The target is an antibiotic biosynthesis monooxygenase from Actinomycetes: MVVFVNRLVLTGSAAELEQRYAKVADFMRAQDGIIRYRLLRSRKDPSVYFNVAEWTDQERFDRALKDPRFRSLLAPVLEVVTGEPYVTDVVLAGEAVQVG

The starting antibody Fv, numbered sequentially along each chain: VH: EVQLQESGPSLVKPSQTLSLTCSVTGDSIKDKLWSWIRKFPGNKLEYMGYITIFDSTRYHPSLKSRISITRDTSKNQYYLQLNSVTTEDTATYYCARGNLYYWGQGTSVTVSS VL: DIVLTQSPATLSVTPGDSVSLSCRASQSIFFLLHWYQQKSHESPRLLIKYADDLESGIPSRFSGSGSGTDFTLSINSVETEDFGMYFCQQPYYINHTFGGGTKLEIK

This is the structural model for those sequences.
């Protein structure tokens, strides 16, 4: 499993980012290998967002990124943000302990 | 039409602070990210940093201890302050809007004793 | 940081020649590369967005290609107004990175 983490900074409005990002997310949700995504907004600095997306493996992530539809959907997003992307490995994970 | 205009001194002595103003017309600075870039002799460009719509800033790591970018939305201006300059800070300084599609004319600054 | 390496540093040509300018990224930046022109005493002017998307108002003799790490700006039949500096720039990381530039000059 690989986790894509991208620190985004608004260069345009938050509403534009969220609306344009939703279209990228709809594409990504349909791709083989997507597990889950979240778009997060910093409470401390509302110009900052984090995109966190979990993929089954690097190959499927790369395949989704190479799709021409990804490029056409991503370009409008990049008009309203700049990014700092990382592809990461999970080194520690856990779930809440259930009572009972 | 968006226009950006840099203003400030053309000559600064070593160890002093360089202060530049960017005046923006045709757009409101409060709703966008604004940047400073400089071009050295020899035509090398360096992205210096930005200020966001929420007044957060980020700076090039080599400048982090010396640089400050601020804004005054009532005057539709934003500012560069670069402390403790040396002759290596001699450059043409540009202001630019967020995605760097719109640039000012540039202002030439020489650091010399 | 992503390093953008432009080559050649200087390209001397006669008007009417066709030329190609190279920009290489130290790691994949997909299609996320812009090209700028800067003539003497002017501010940079955007030519190409996202590797190959010609900006409105730019003559069709300019074109861009490439993806991943290798990018090319092509000028078909150079005109006298085309001489100047050409920079590639990546908008992928928050600390925008410029290439070292290529000077296009008259032979």

All structures and outcomes here are computed predictions, not experimental measurements.

The first design, heavy p.Arg58Tyr / light p.Tyr93Ser, is predicted to diminish binding sharply. In the starting complex, heavy Arg58 forms a salt bridge with target Glu84, despite sitting near target Arg7, and light Tyr93 rests on target Pro85. The mutant cannot be placed reliably, perhaps because it gives up a charge pair and an aromatic contact at once. The starting Fv remains the working design.

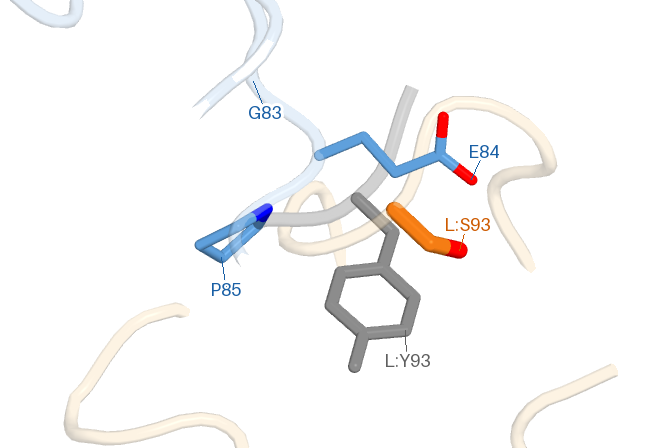
Light p.Tyr93Ser near target Gly83, Glu84 and Pro85, with the old side chain gray, the new one orange and target residues blue. Only one of the repeated predictions is pictured each time, with dashes for its possible hydrogen bonds; a bond that most other predictions lack is treated as absent in the text.

With heavy p.Leu33Gly / light p.Tyr92Trp, predicted binding is essentially unchanged. Heavy Gly33 trades packing against target Thr11 for a main-chain hydrogen bond to it. Light Trp92 keeps the contact with target Pro85, spreads over Leu8, Leu78, Val81 and Thr82, and pairs backbones with Gly83. Polar links disappear elsewhere, including those from heavy Arg58 to target Glu84 and heavy Tyr101 to target Glu79. The gains and losses may cancel, and neither mutation is kept.

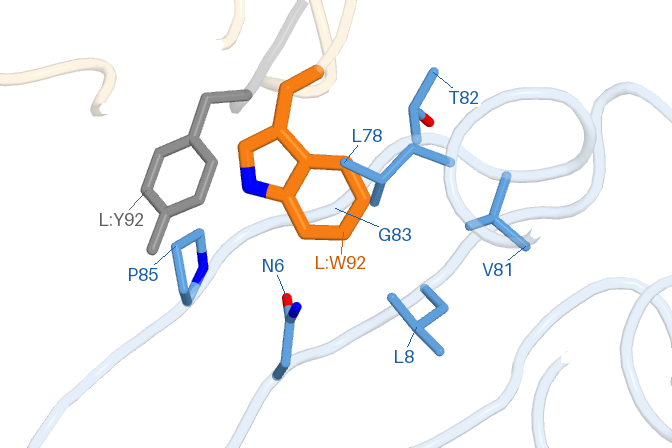
Light p.Tyr92Trp among target Leu8, Leu78, Val81, Thr82, Gly83 and Pro85.

Heavy p.Ile53Leu / light p.His96Tyr is expected to help. Heavy Ile53 in CDR-H2 only grazes target Leu10 and Gly12, whereas leucine, branching farther from the backbone, settles against Leu10. In CDR-L3, light His96 hardly reaches target Thr82, but the longer tyrosine both packs against it and forms a hydrogen bond. Either improved fit could account for the gain, and both mutations enter the working design.

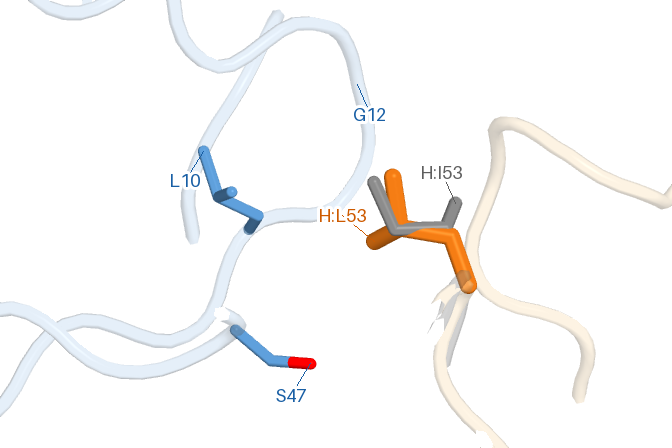
Heavy p.Ile53Leu with target Leu10, Gly12 and Ser47.

Predicted binding is reduced by heavy p.Phe54Gln / light p.Tyr50Trp. Heavy Gln54 still lies against target Pro46 and Ser47, though without an aromatic face. Light Trp50 covers target Ala75, Leu78 and Glu79 but loses the tyrosine's hydrogen bond to Glu79. The bonds from heavy Thr52 to target Ser47 and light Tyr96 to target Thr82 also go. Broader packing apparently does not repay these losses, and the working design stands.

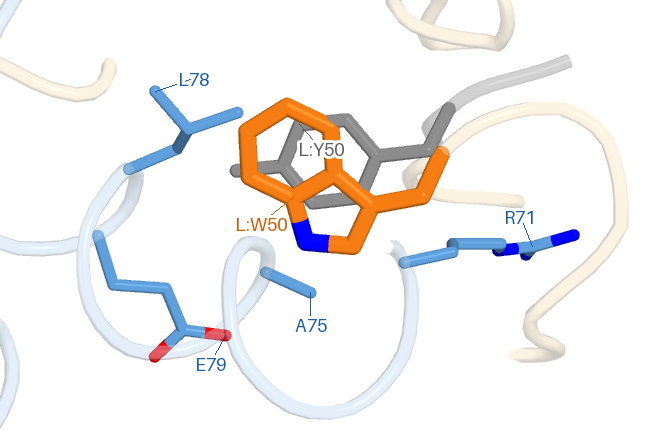
Light p.Tyr50Trp beside target Arg71, Ala75, Leu78 and Glu79.

Heavy p.Tyr50Asp / heavy p.Thr52Ile is expected to hurt badly. In the working design, heavy Tyr50 covers target Val9 and heavy Thr52 hydrogen-bonds to target Ser47. No dependable complex emerges for the mutant, but a carboxylate should be a poor partner for valine, and isoleucine has no hydroxyl to offer serine. Both mutations are dropped.

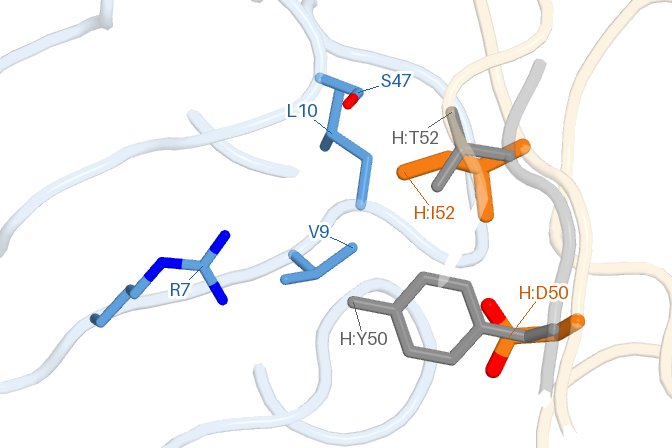
Heavy p.Tyr50Asp / heavy p.Thr52Ile with target Arg7, Val9, Leu10 and Ser47.

In the same loop, heavy p.Phe54Leu / heavy p.Ser56Ala is predicted to diminish binding greatly. The original residues hold a target loop, heavy Phe54 lying on its Pro46 and Ser47 while heavy Ser56 hydrogen-bonds to its Asp45. Removing ring and hydroxyl together probably loosens that grip, although the new binding geometry is uncertain. The working design is retained.

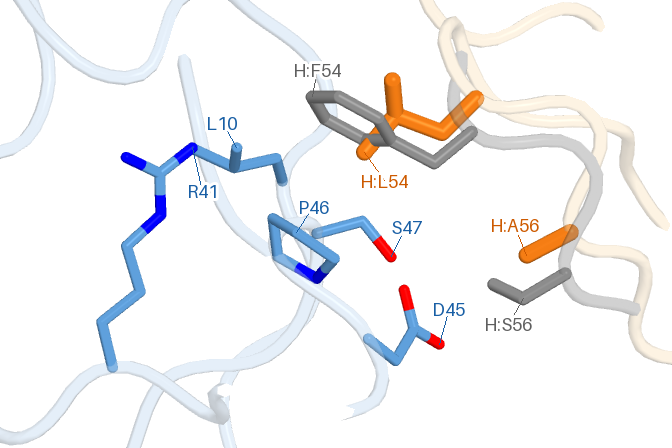
Heavy p.Phe54Leu / heavy p.Ser56Ala near target Asp45, Pro46 and Ser47.

For heavy p.Arg58Phe / light p.Phe31Pro, predicted binding is much reduced. Phenylalanine cannot reproduce the salt bridge from heavy Arg58 to target Glu84. Proline removes the light Phe31 ring that lies along the target helix at Arg71, Leu74 and Leu78, and it may also distort CDR-L1. Without a trustworthy mutant structure these reasons remain inferences, and the pair is set aside.

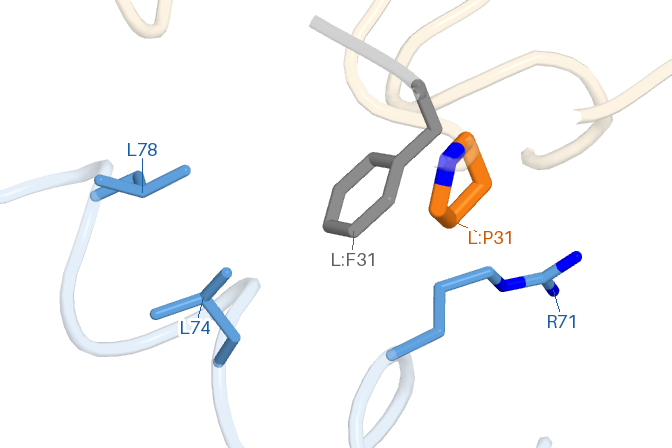
Light p.Phe31Pro with target Arg71, Leu74 and Leu78.

Heavy p.Ser56Ala / light p.Tyr92Leu is expected to hurt severely. Heavy position 56 loses the hydroxyl that bonds to target Asp45, and light position 92 loses the ring resting on target Pro85. Aromatic faces suit proline, so leucine may be a poor substitute, but the mutant's placement is too uncertain to show this. Neither mutation is carried forward.

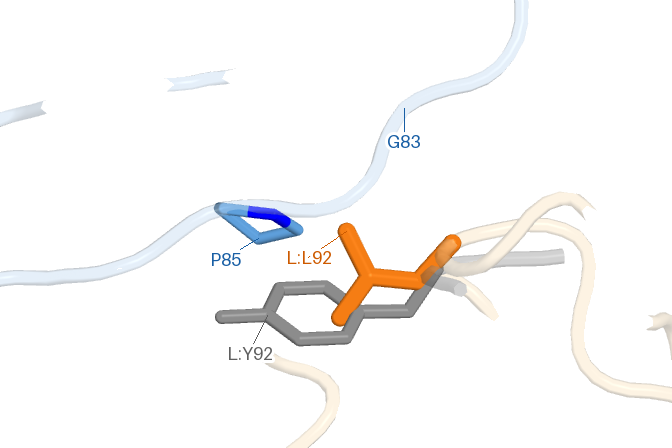
Light p.Tyr92Leu near target Gly83 and Pro85.

Combining heavy p.Leu33Val / light p.Tyr92Lys is predicted to diminish binding steeply. Valine may fall short of target Thr11, which heavy Leu33 touches, and lysine puts a flexible, charged chain where light Tyr92 meets target Pro85. The prediction settles on no clear binding mode, and the working design stays as it is.

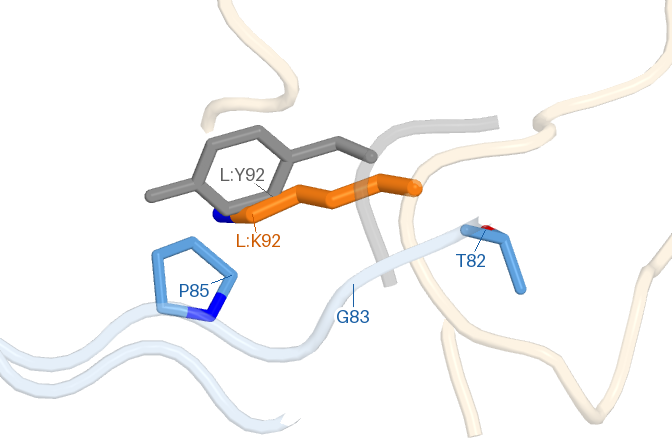
Light p.Tyr92Lys with target Thr82, Gly83 and Pro85.

With heavy p.Asp31Trp / heavy p.Tyr50Leu, predicted binding is greatly reduced. Heavy Asp31 only brushes target Gly12, so there is little contact to lose, whereas heavy Tyr50 sits directly against target Val9. Losing that ring is a plausible cause, but the new complex is unreliable and the bulky tryptophan could also contribute. The pair is discarded.

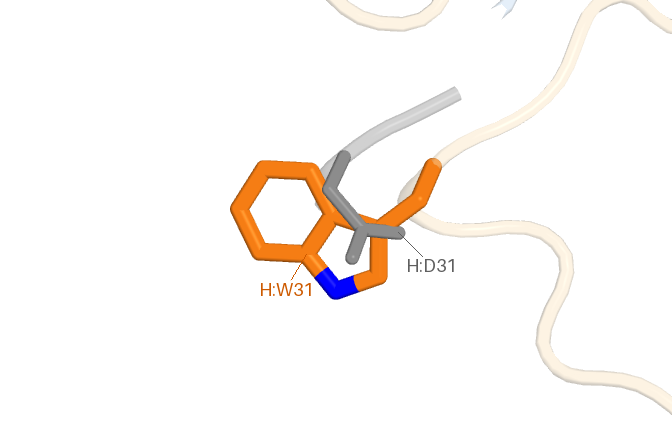
Heavy p.Asp31Trp, with no target residue close enough to be drawn.

Heavy p.Arg58Asn / light p.Phe31Arg is expected to hurt a great deal. Heavy Asn58 avoids the like charge of target Arg7, but it gives up the Glu84 salt bridge and finds no lasting partner. Light Arg31 loses the phenylalanine's contacts with target Leu74 and Leu78 and brings a positive charge against Arg71. Light Tyr50 also loses its hydrogen bonds to target Arg71 and Glu79. This stretch of helix seems to prefer a nonpolar partner, and neither mutation is kept.

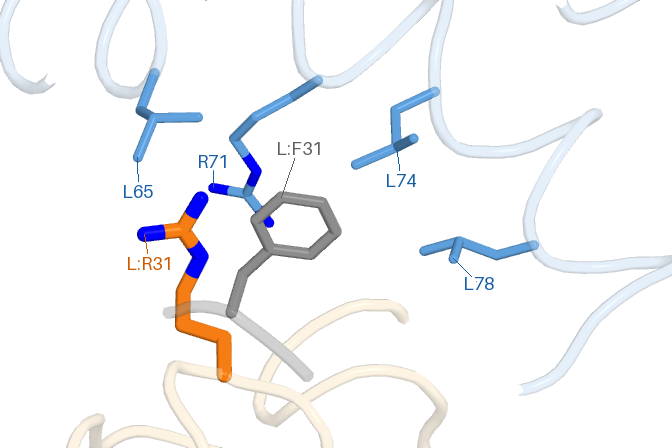
Light p.Phe31Arg among target Leu65, Arg71, Leu74 and Leu78.

The design carrying heavy p.Phe54Tyr / heavy p.Tyr101His is predicted to diminish binding. Heavy Tyr54 preserves the packing against target Pro46 and Ser47, touches Leu10 and adds a hydrogen bond to Arg41. In CDR-H3, however, heavy His101 loses the tyrosine's packing and hydrogen bond with target Glu79. The bond from light Tyr50 to that glutamate goes too, as does the heavy Arg58 salt bridge. These losses seem to outweigh the gains, which include new contacts by light Tyr92, so the working design holds.

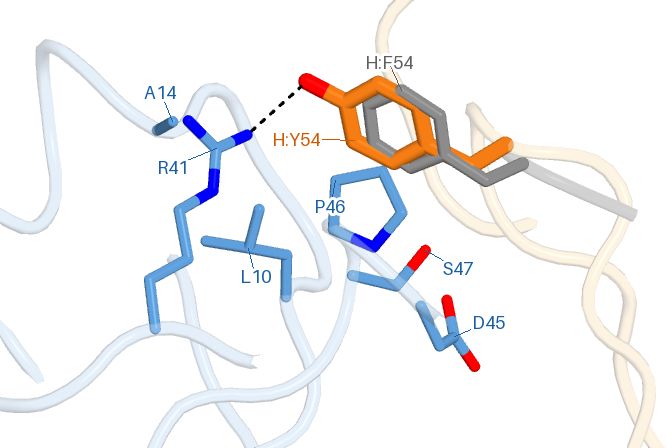
Heavy p.Phe54Tyr with target Leu10, Arg41, Pro46 and Ser47.

Predicted binding is improved by heavy p.Phe54Tyr / light p.Tyr93Asn. Heavy Tyr54 again reaches target Arg41 while its ring stays on Pro46 and Ser47, and this time the bonds to target Glu79 survive. Light Asn93 keeps the tyrosine's contact with target Glu84 but releases Pro85, and light Ile94 gains packing against target Val9. The comparison suggests that heavy His101 is the liability in the preceding design, though neither mutation here is tested alone. Both join the working design.

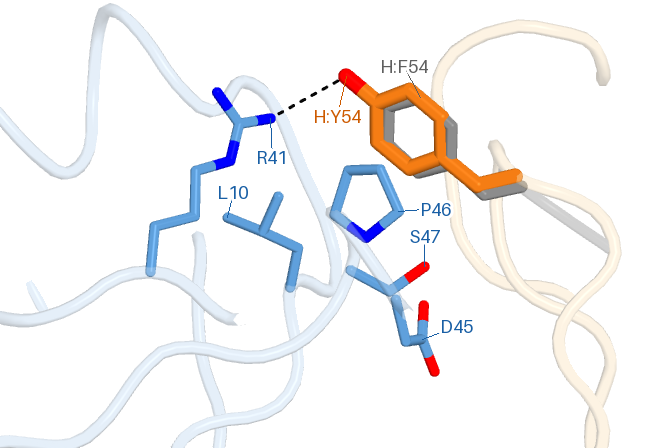
Heavy p.Phe54Tyr near target Arg41, Asp45, Pro46 and Ser47.

Heavy p.Leu33Ile / light p.Ile94Phe is predicted to diminish binding drastically. Light Ile94 fits against target Val9 and Thr82 while its main chain bonds to that of Gly83, a close arrangement that a phenyl ring might crowd. Isoleucine at heavy position 33 could also disturb the leucine's contact with target Thr11. No credible complex is available to separate these effects, and both mutations are left behind.

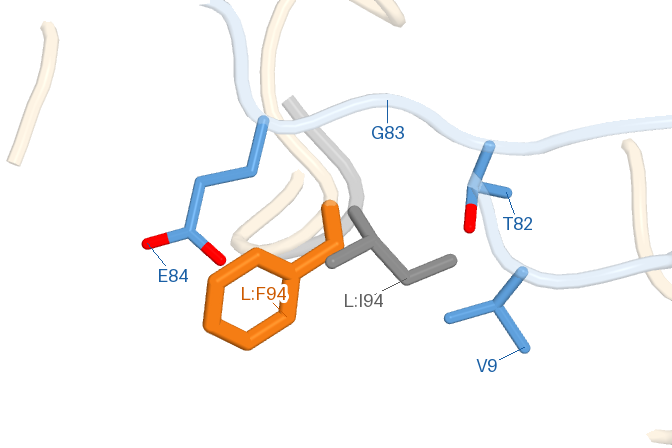
Light p.Ile94Phe with target Val9, Thr82, Gly83 and Glu84.

Heavy p.Lys32Tyr / light p.Phe30Leu is predicted to boost binding. Heavy Lys32 only skims target Thr11, and the tyrosine stays similarly marginal at Thr11 and Gly12. Light Leu30 actually makes less contact with target Leu65 than the phenylalanine does. The contacts do not explain the gain, but both mutations pass into the working design.

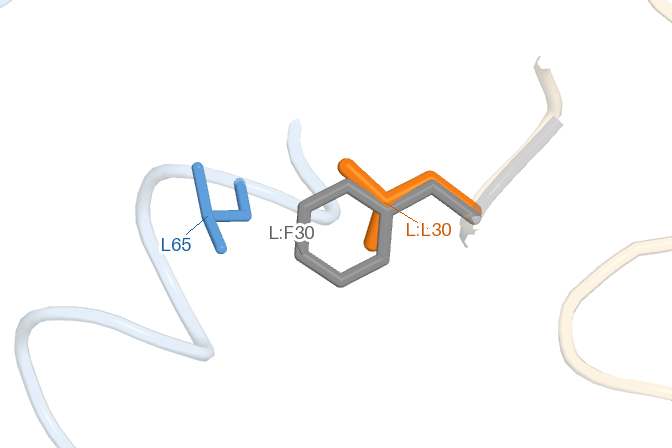
Light p.Phe30Leu beside target Leu65.

Light p.Pro91Ala / light p.Ile94Thr is expected to hurt. Light position 91 scarcely meets target Thr82 with either side chain. Light Thr94 retains the backbone pairing with target Gly83 and adds hydrogen bonds to Thr82 and Gly83, but it no longer covers Val9. Light Asn93 and Tyr96 also lose their packing against target Glu84 and Thr82, respectively. Nonpolar fit may matter more here than extra hydrogen bonds, although removing proline could also loosen CDR-L3. The pair is not adopted.

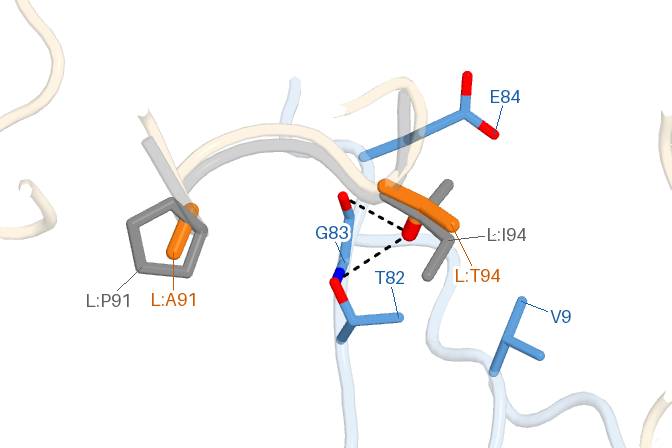
Light p.Pro91Ala / light p.Ile94Thr with target Val9, Thr82, Gly83 and Glu84.

The best design overall carries heavy p.Lys32Tyr / p.Ile53Leu / p.Phe54Tyr and light p.Phe30Leu / p.Tyr93Asn / p.His96Tyr. Its predicted binding is greatly improved over the start, and its interface is modelled with confidence.

Its sequence: VH: EVQLQESGPSLVKPSQTLSLTCSVTGDSIKDYLWSWIRKFPGNKLEYMGYITLYDSTRYHPSLKSRISITRDTSKNQYYLQLNSVTTEDTATYYCARGNLYYWGQGTSVTVSS VL: DIVLTQSPATLSVTPGDSVSLSCRASQSILFLLHWYQQKSHESPRLLIKYADDLESGIPSRFSGSGSGTDFTLSINSVETEDFGMYFCQQPYNINYTFGGGTKLEIK

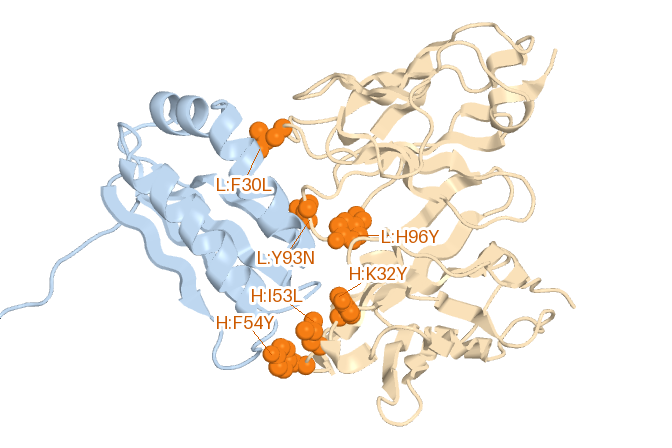
The whole final complex, with the target pale blue, the binder pale orange and side chains that differ from the start as orange spheres.

Because the mutations come in pairs, the preferences at single positions are inferred. Along the target helix, the predictions favor a nonpolar ring at light 31 against Leu74 and Leu78, and tyrosines at light 50 and heavy 101 bonding to Glu79. Light Leu32 on target Leu78 and light Asp52 opposite target Arg71 complete that patch, though neither is varied.

On the target strands, they favor heavy Tyr50 and light Ile94 over Val9, heavy Leu53 against Leu10, light Tyr96 at Thr82, heavy Arg58 opposite Glu84, and an aromatic residue at light 92 on Pro85. At the target loops, they favor heavy Leu33 against Thr11, small hydroxyl side chains at heavy 52 and 56 for Ser47 and Asp45, and a tyrosine at heavy 54 that covers Pro46 while reaching nearby Arg41.

The predictions argue against stripping these rings and hydroxyls, placing a positive charge beside target Arg71, or making light 94 bulkier or polar. Added contacts are expected to help mainly when the existing links to target Glu79 and Glu84 and the packing around them stay intact.